The target is a bacterial DUF3135 domain-containing protein, possibly a single domain of it.

Target sequence: MPKSSKRRDLPDESELAVNPSVWLRWYEQHLRQVHQEWAQRRRVAREDLELLLFDRSDLERTLKGLPNALSPAERRKLAKLDETLKQLAPAIRAAIPDLAEMRKSLDIPQSHWWWFLPEERTEG

Starting minibinder sequence: SEEDETFERLAFMSRYVIERIGEATGDPALEDELGRALAEVLESGSLSALKKFYREIKEIEHRALAAQ

In silico complex, binder last:
Amino acid sequence: MPKSSKRRDLPDESELAVNPSVWLRWYEQHLRQVHQEWAQRRRVAREDLELLLFDRSDLERTLKGLPNALSPAERRKLAKLDETLKQLAPAIRAAIPDLAEMRKSLDIPQSHWWWFLPEERTEG
Amino acid sequence: SEEDETFERLAFMSRYVIERIGEATGDPALEDELGRALAEVLESGSLSALKKFYREIKEIEHRALAAQ
């Protein structure tokens, strides 16, 4: 069985569970697709936006366990991606009108600000 | 293709999430049920169905973690 054919884009399960860089890559890829769709069509499927919210929460969970795992460049990338996510607030409001009920039923912590974007506009 | 890559990633992520649900709930019957449901979705080959399935198991995972 040749090992040279290994699939570099399919992380090992143990790496996925604890590797913030893997979660950052997943977040980046999905966010870029959704943002492009929003920019072009002004309509994005609800499940795509829900996946983004969960992806960002998963990334945050891994970062709390490994706060130094992201390089300075990766942290700068995350900050840029988060600004892109904030631009999707109108899309989230349109596609997930029950977001407040959803996050309450899931007991989403206040620190996961991305679940509160349609509601949180007092800070710039 | 980009869609094929996304499908493979979501399939892998779904298995991970199901494992986390089993761990969090201590319920191997639930884990097995979700694994069978995943297998049916994967057999369909539908990226849309897989995205909806993934969203559903993420809700289950979050509720299980919140109950701890």

All structures and outcomes described here were predicted by computation, and none was tested experimentally.

The first variant, His62Tyr in the binder's third helix, was predicted to be strongly beneficial. Histidine had packed only against target Leu106, whereas tyrosine also reached target Phe54, Arg61 and Ile108. The larger ring probably covered this mostly hydrophobic patch more fully. The variant became the parent sequence, the design on which further swaps were made and against which they were judged.

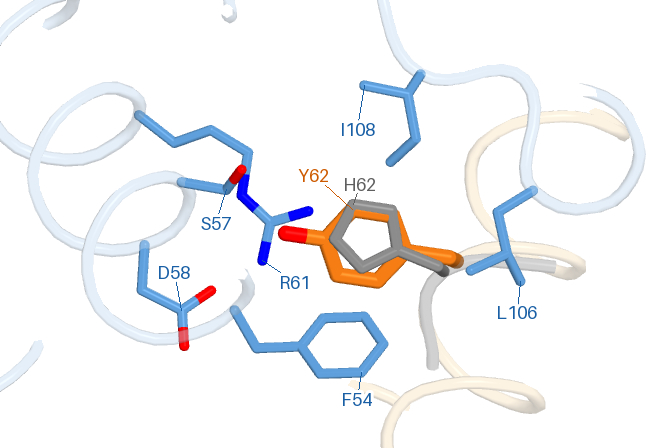
His62Tyr is shown with the old side chain in gray, the new one in orange and target residues, including Phe54, Arg61, Leu106 and Ile108, in blue. Each close-up shows one of several predicted models, with close polar atoms joined by dashes; the discussion ignores those that don't recur across predictions.

With Glu61Tyr, one position earlier in the binder, computed binding went down. The glutamate had formed a salt bridge with target Arg61, although it also lay near the like-charged target Asp58. Tyrosine only grazed the arginine. Losing the ion pair apparently outweighed both the relief of repulsion and a new contact between binder Tyr62 and target Ser57, and the swap was dropped.

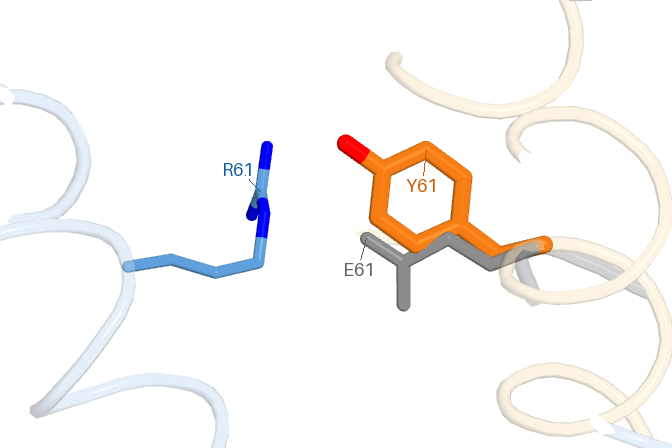
Glu61Tyr is shown beside target Arg61.

Ala66Trp, near the end of the third helix, was predicted to be deleterious. Both side chains packed against Asp107 in a target loop, so the much larger ring found no new partner. An exposed indole beside a carboxylate may have been a poor fit, but the contacts did not establish a cause. Alanine stayed.

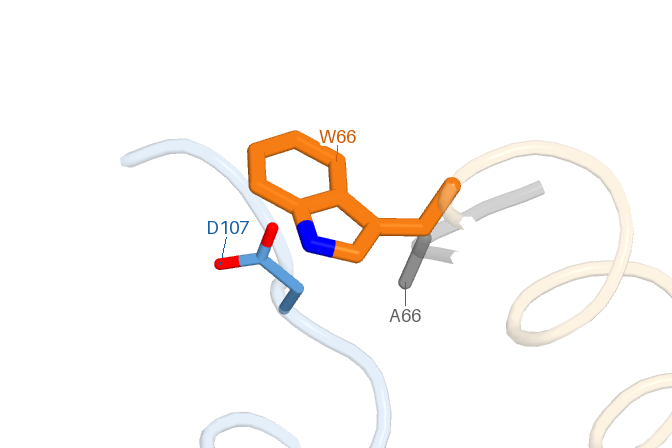
Ala66Trp is shown beside target Asp107.

In the binder's first helix, Met13Lys was expected to give a much stronger binder. Methionine had lain against target Trp23 and Trp26. Lysine preserved that packing and added a salt bridge to target Asp55. Its hydrocarbon stem can stand in for methionine against aromatic rings while its charged tip reaches an acid, which probably explained the gain. Lys13 joined Tyr62 in the parent sequence.

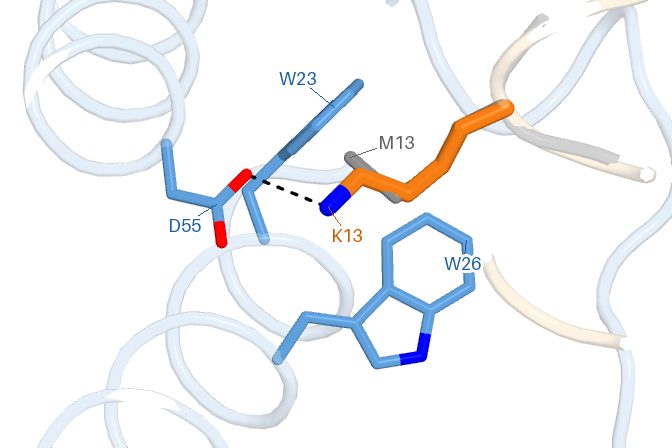
Met13Lys is shown with target Trp23, Trp26 and Asp55.

Tyr62His restored the original residue in this new background, and computed binding fell. Histidine touched target Phe54 and Leu106 but did not reach Ile108, and the neighboring binder Glu61 lost its salt bridge to target Arg61. The reversal suggested that tyrosine still contributed with Lys13 present, through its own packing and perhaps by steadying its neighbor. Tyr62 was retained.

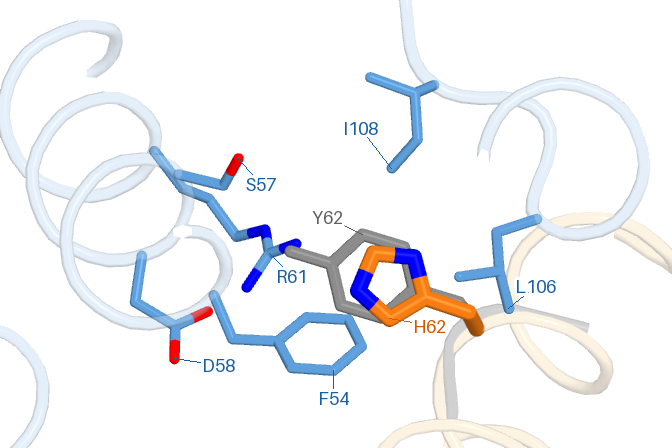
Tyr62His is shown among target residues including Phe54, Arg61, Leu106 and Ile108.

Arg15Val, in the first helix, was predicted to be neutral. Neither the arginine nor the valine made a lasting contact with the target, so exchanging a long cation for a short hydrophobic group had little to disturb at the interface. The parent sequence was unchanged.

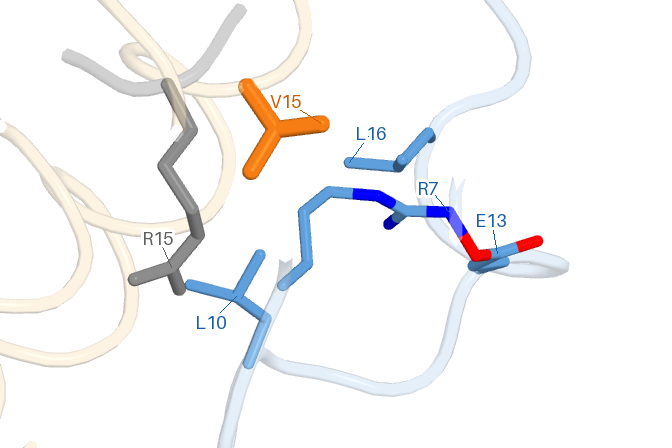
Arg15Val is shown near target Arg7, Leu10, Glu13 and Leu16.

Arg15Asn likewise left computed binding about where it was, and was not adopted. The small polar amide found no steady partner on the target either. With charged, hydrophobic and polar residues faring alike, binder position 15 seemed to contribute little in this background.

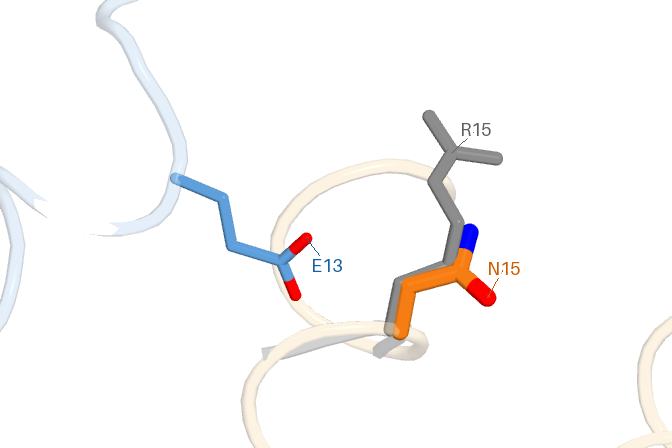
Arg15Asn is shown near target Glu13.

The Lys58Trp variant, in the third helix, was expected to be a much weaker binder. Lysine had packed on target Phe54 and formed a salt bridge with target Asp58, despite the nearby positive charge of target Arg61. Tryptophan kept the Phe54 contact, reached target Ser57, Ile108 and Trp115, and hydrogen-bonded to Asp58. Binder Tyr54 also gained a hydrogen bond to that aspartate, and binder Phe12 met target Ala17.

However, the salt bridge was gone, and binder Tyr62 no longer packed on target Phe54. The likely reading was that the bulky ring left the acid without its countercharge and crowded the tyrosine, costs that the broader contact did not repay. Lys58 remained.

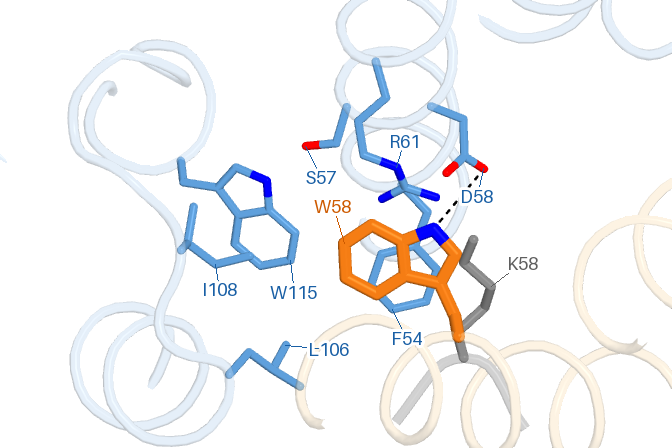
Lys58Trp is shown with target residues including Phe54, Ser57, Asp58, Ile108 and Trp115.

Computed binding went down with Arg55Glu, a charge reversal in the same helix. Arginine had packed against target Glu50 and formed a salt bridge with it, while lying near target Arg46. Glutamate still touched Glu50, but now set one acid against another. The pairing with Glu50 seemed to matter more than repulsion from Arg46, and the swap was discarded.

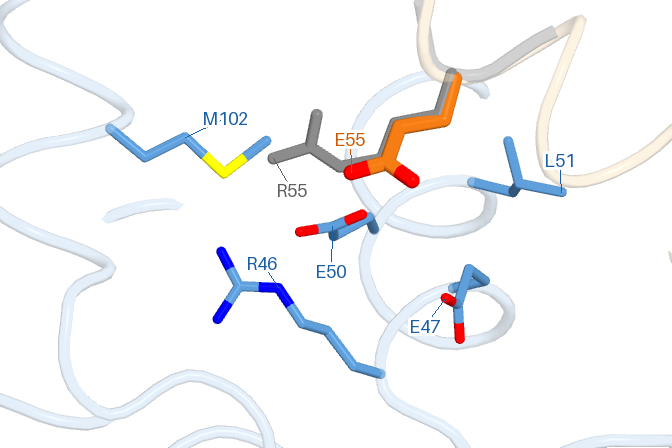
Arg55Glu is shown with target residues including Arg46 and Glu50.

Phe12Lys, in the first helix, was predicted to be neutral. Phenylalanine had packed on target Pro11, Glu13, Leu16 and Trp26, and lysine kept only Trp26, while binder Arg15 came to rest against target Glu13. That so much packing could go without an evident cost hinted that the phenyl ring had been adding little. The parent sequence kept phenylalanine.

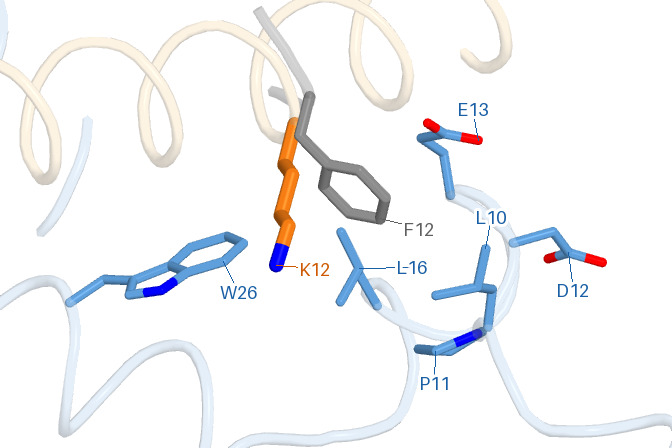
Phe12Lys is shown with target residues including Pro11, Glu13, Leu16 and Trp26.

Glu8Ile made no clear difference to computed binding. This first-helix glutamate had no stable partner, and isoleucine picked up a contact with Pro2 at the target's N-terminus. A chain end is often mobile, which may be why touching it brought no benefit. The swap was not carried forward.

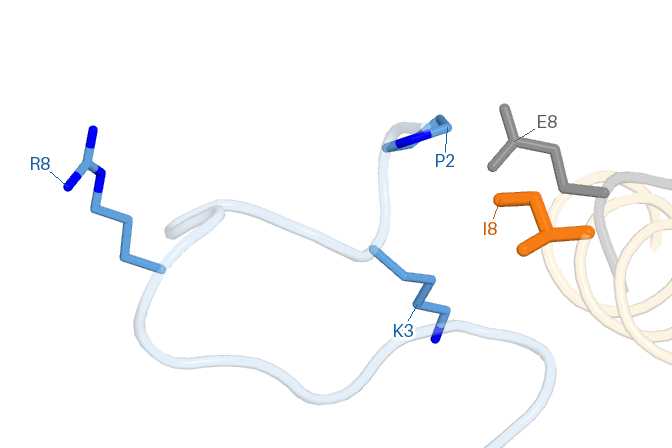
Glu8Ile is shown near target Pro2, Lys3 and Arg8.

The Leu65Ala variant, altered late in the third helix, was expected to bind about as well as the parent sequence. Leucine had only brushed target Arg61, and alanine had no steady contact. Elsewhere, binder Arg20 packed on target Arg61 and binder Lys52 on target Glu47. The leucine appeared dispensable, but removing it offered no advantage, so it stayed.

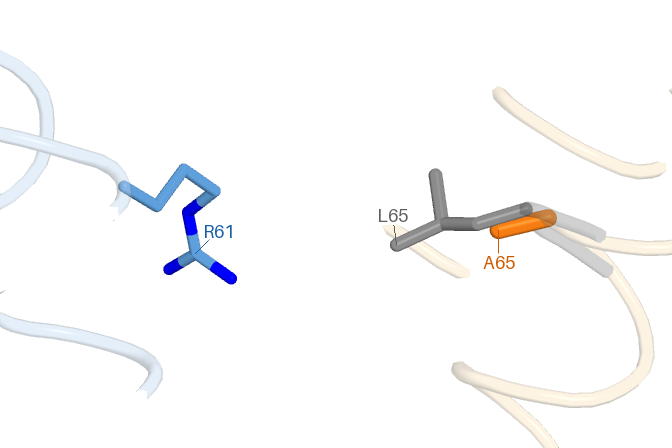
Leu65Ala is shown near target Arg61.

Phe12Ile was predicted to be beneficial. Isoleucine preserved the first helix's packing on target Glu13, Leu16 and Trp26, and exchanged target Pro11 for Leu10. Binder Glu8 also came against target Leu10, and binder Arg15 against target Glu13. That Arg15 contact had appeared with the neutral lysine swap too, so it was unlikely to explain the gain alone. More plausibly, a compact branched side chain fitted beside the target's leucines better than either a flat ring or a flexible cation. Ile12 entered the parent sequence.

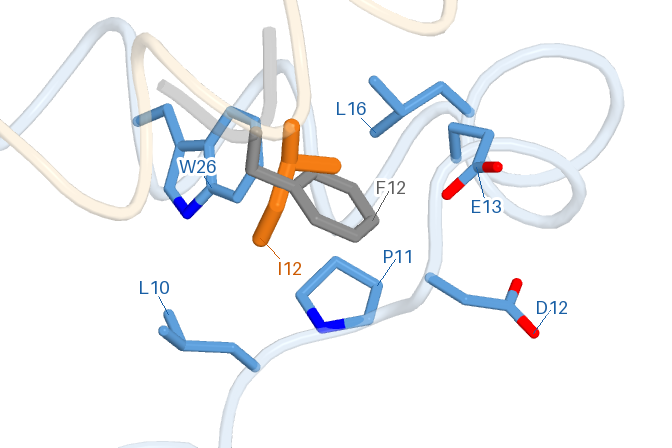
Phe12Ile is shown with target residues including Leu10, Pro11, Glu13, Leu16 and Trp26.

Leu65Trp was predicted to be neutral and was not kept. Tryptophan packed on target Arg61, which leucine had scarcely reached. Binder Lys58 was no longer close to that arginine, and binder Glu2 touched target Gln33. Although an indole can stack favorably on arginine, neither enlarging nor shrinking binder residue 65 had mattered, as might be expected at the rim of an interface.

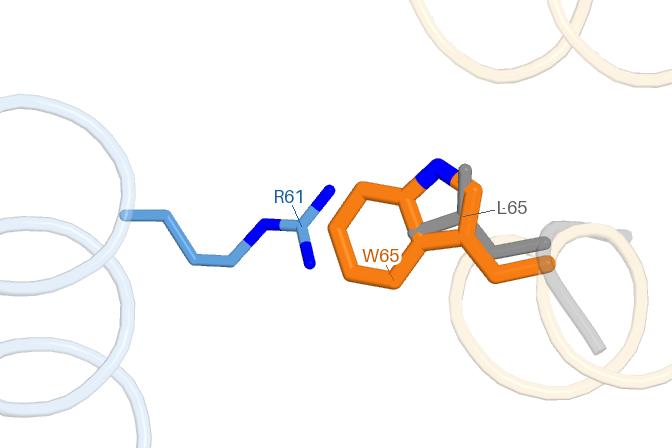
Leu65Trp is shown beside target Arg61.

With Glu59His, in the third helix, computed binding held roughly steady. Glutamate had packed on target Leu106, and histidine extended this to target Phe54 and Met102. Binder Ala66 also touched target Asp107. Meanwhile, binder Arg55 lost its packing on Phe54 and lay close to the like-charged target Arg46. The gains and losses may have canceled, and Glu59 was left in place.

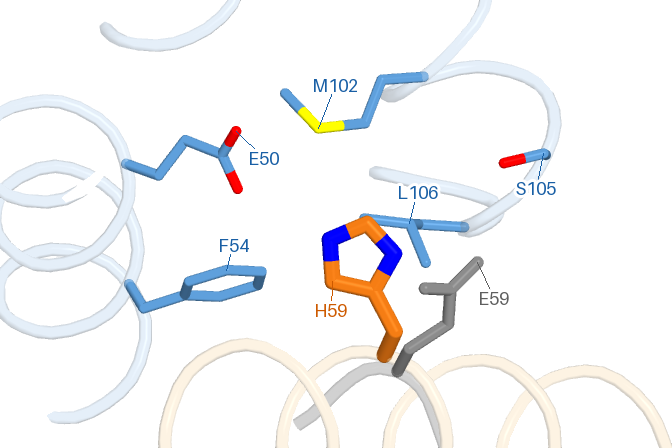
Glu59His is shown with target residues including Phe54, Met102 and Leu106.

The Arg63Tyr variant was expected to be neither a stronger nor a weaker binder. This third-helix arginine had made no persistent contact, whereas tyrosine hydrogen-bonded to target Ser105 and packed on target Leu106. The contacts did not explain the lack of benefit, though an exposed hydrogen bond often just replaces one to water. The parent sequence kept arginine.

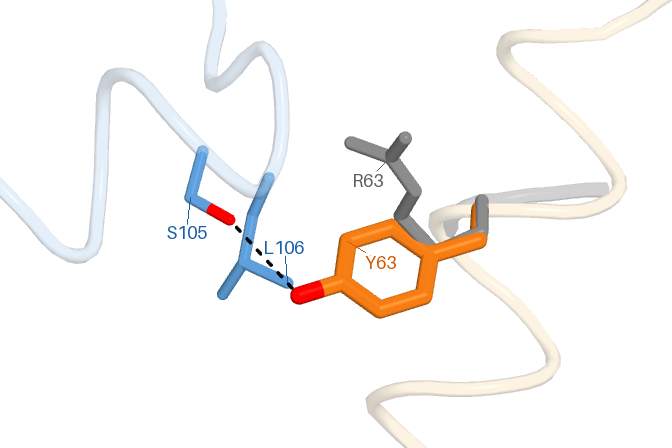
Arg63Tyr is shown with target Ser105 and Leu106.

The conservative swap Arg55Lys was predicted to be neutral and was not adopted. Lysine maintained the packing and salt bridge with target Glu50, although it lost arginine's contact with target Phe54 and sat near target Arg46. Taken with the glutamate variant, this suggested that positive charge mattered more at binder position 55 than the shape of the group carrying it.

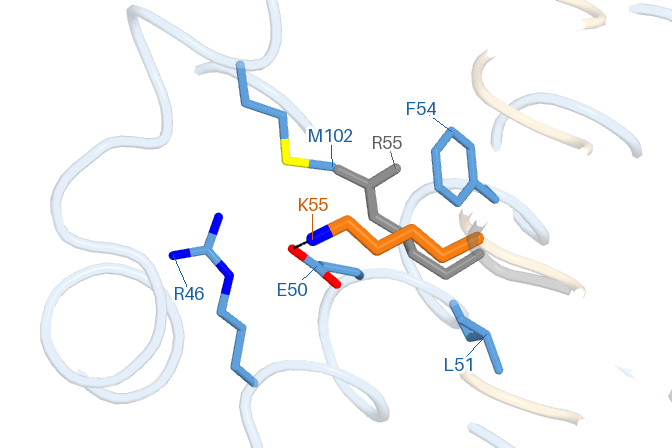
Arg55Lys is shown with target residues including Arg46, Glu50 and Phe54.

The best design overall carried Phe12Ile, Met13Lys and His62Tyr. It was expected to be a much stronger binder than the starting design, and its interface was predicted with confidence.

Final minibinder sequence: SEEDETFERLAIKSRYVIERIGEATGDPALEDELGRALAEVLESGSLSALKKFYREIKEIEYRALAAQ

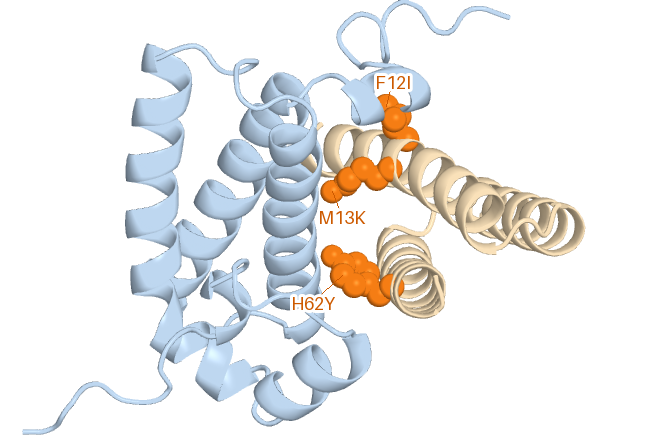
The final complex is shown with the target in pale blue, the binder in pale orange and the side chains that differ from the start as orange spheres.

Against this target, the predictions favored well-fitted hydrophobic packing combined with specific charge pairs. On the binder's first helix, they favored lysine at position 13, lying along target Trp23 and Trp26 and reaching target Asp55. At binder position 12, the branched aliphatic isoleucine suited target Leu10, Leu16 and Trp26 better than phenylalanine did. Binder Arg9, against target Trp26 and Gln29, and binder Tyr16, against target Leu16, Ala17 and Trp23, also belonged to this face but were never varied.

On the third helix, the predictions favored tyrosine at position 62, covering target Phe54, Leu106 and Ile108. Around it, they favored complementary charges on the binder: arginine or lysine at 55 for target Glu50, lysine at 58 for target Asp58, and glutamate at 61 for target Arg61. Binder Lys51 and Tyr54 packed on target Leu51, with the lysine also pairing with target Asp48, though neither was tested.

The changes to avoid, by these predictions, were trading the salt bridges at binder positions 58 and 61 for aromatic bulk, placing an acid at 55, returning to histidine at 62 and putting tryptophan at 66. Binder positions 8, 15, 59, 63 and 65 tolerated the swaps tried without rewarding them, even where new contacts formed. Added contact alone was a poor guide to computed binding, which rose when a side chain suited its partners and left the existing salt bridges intact.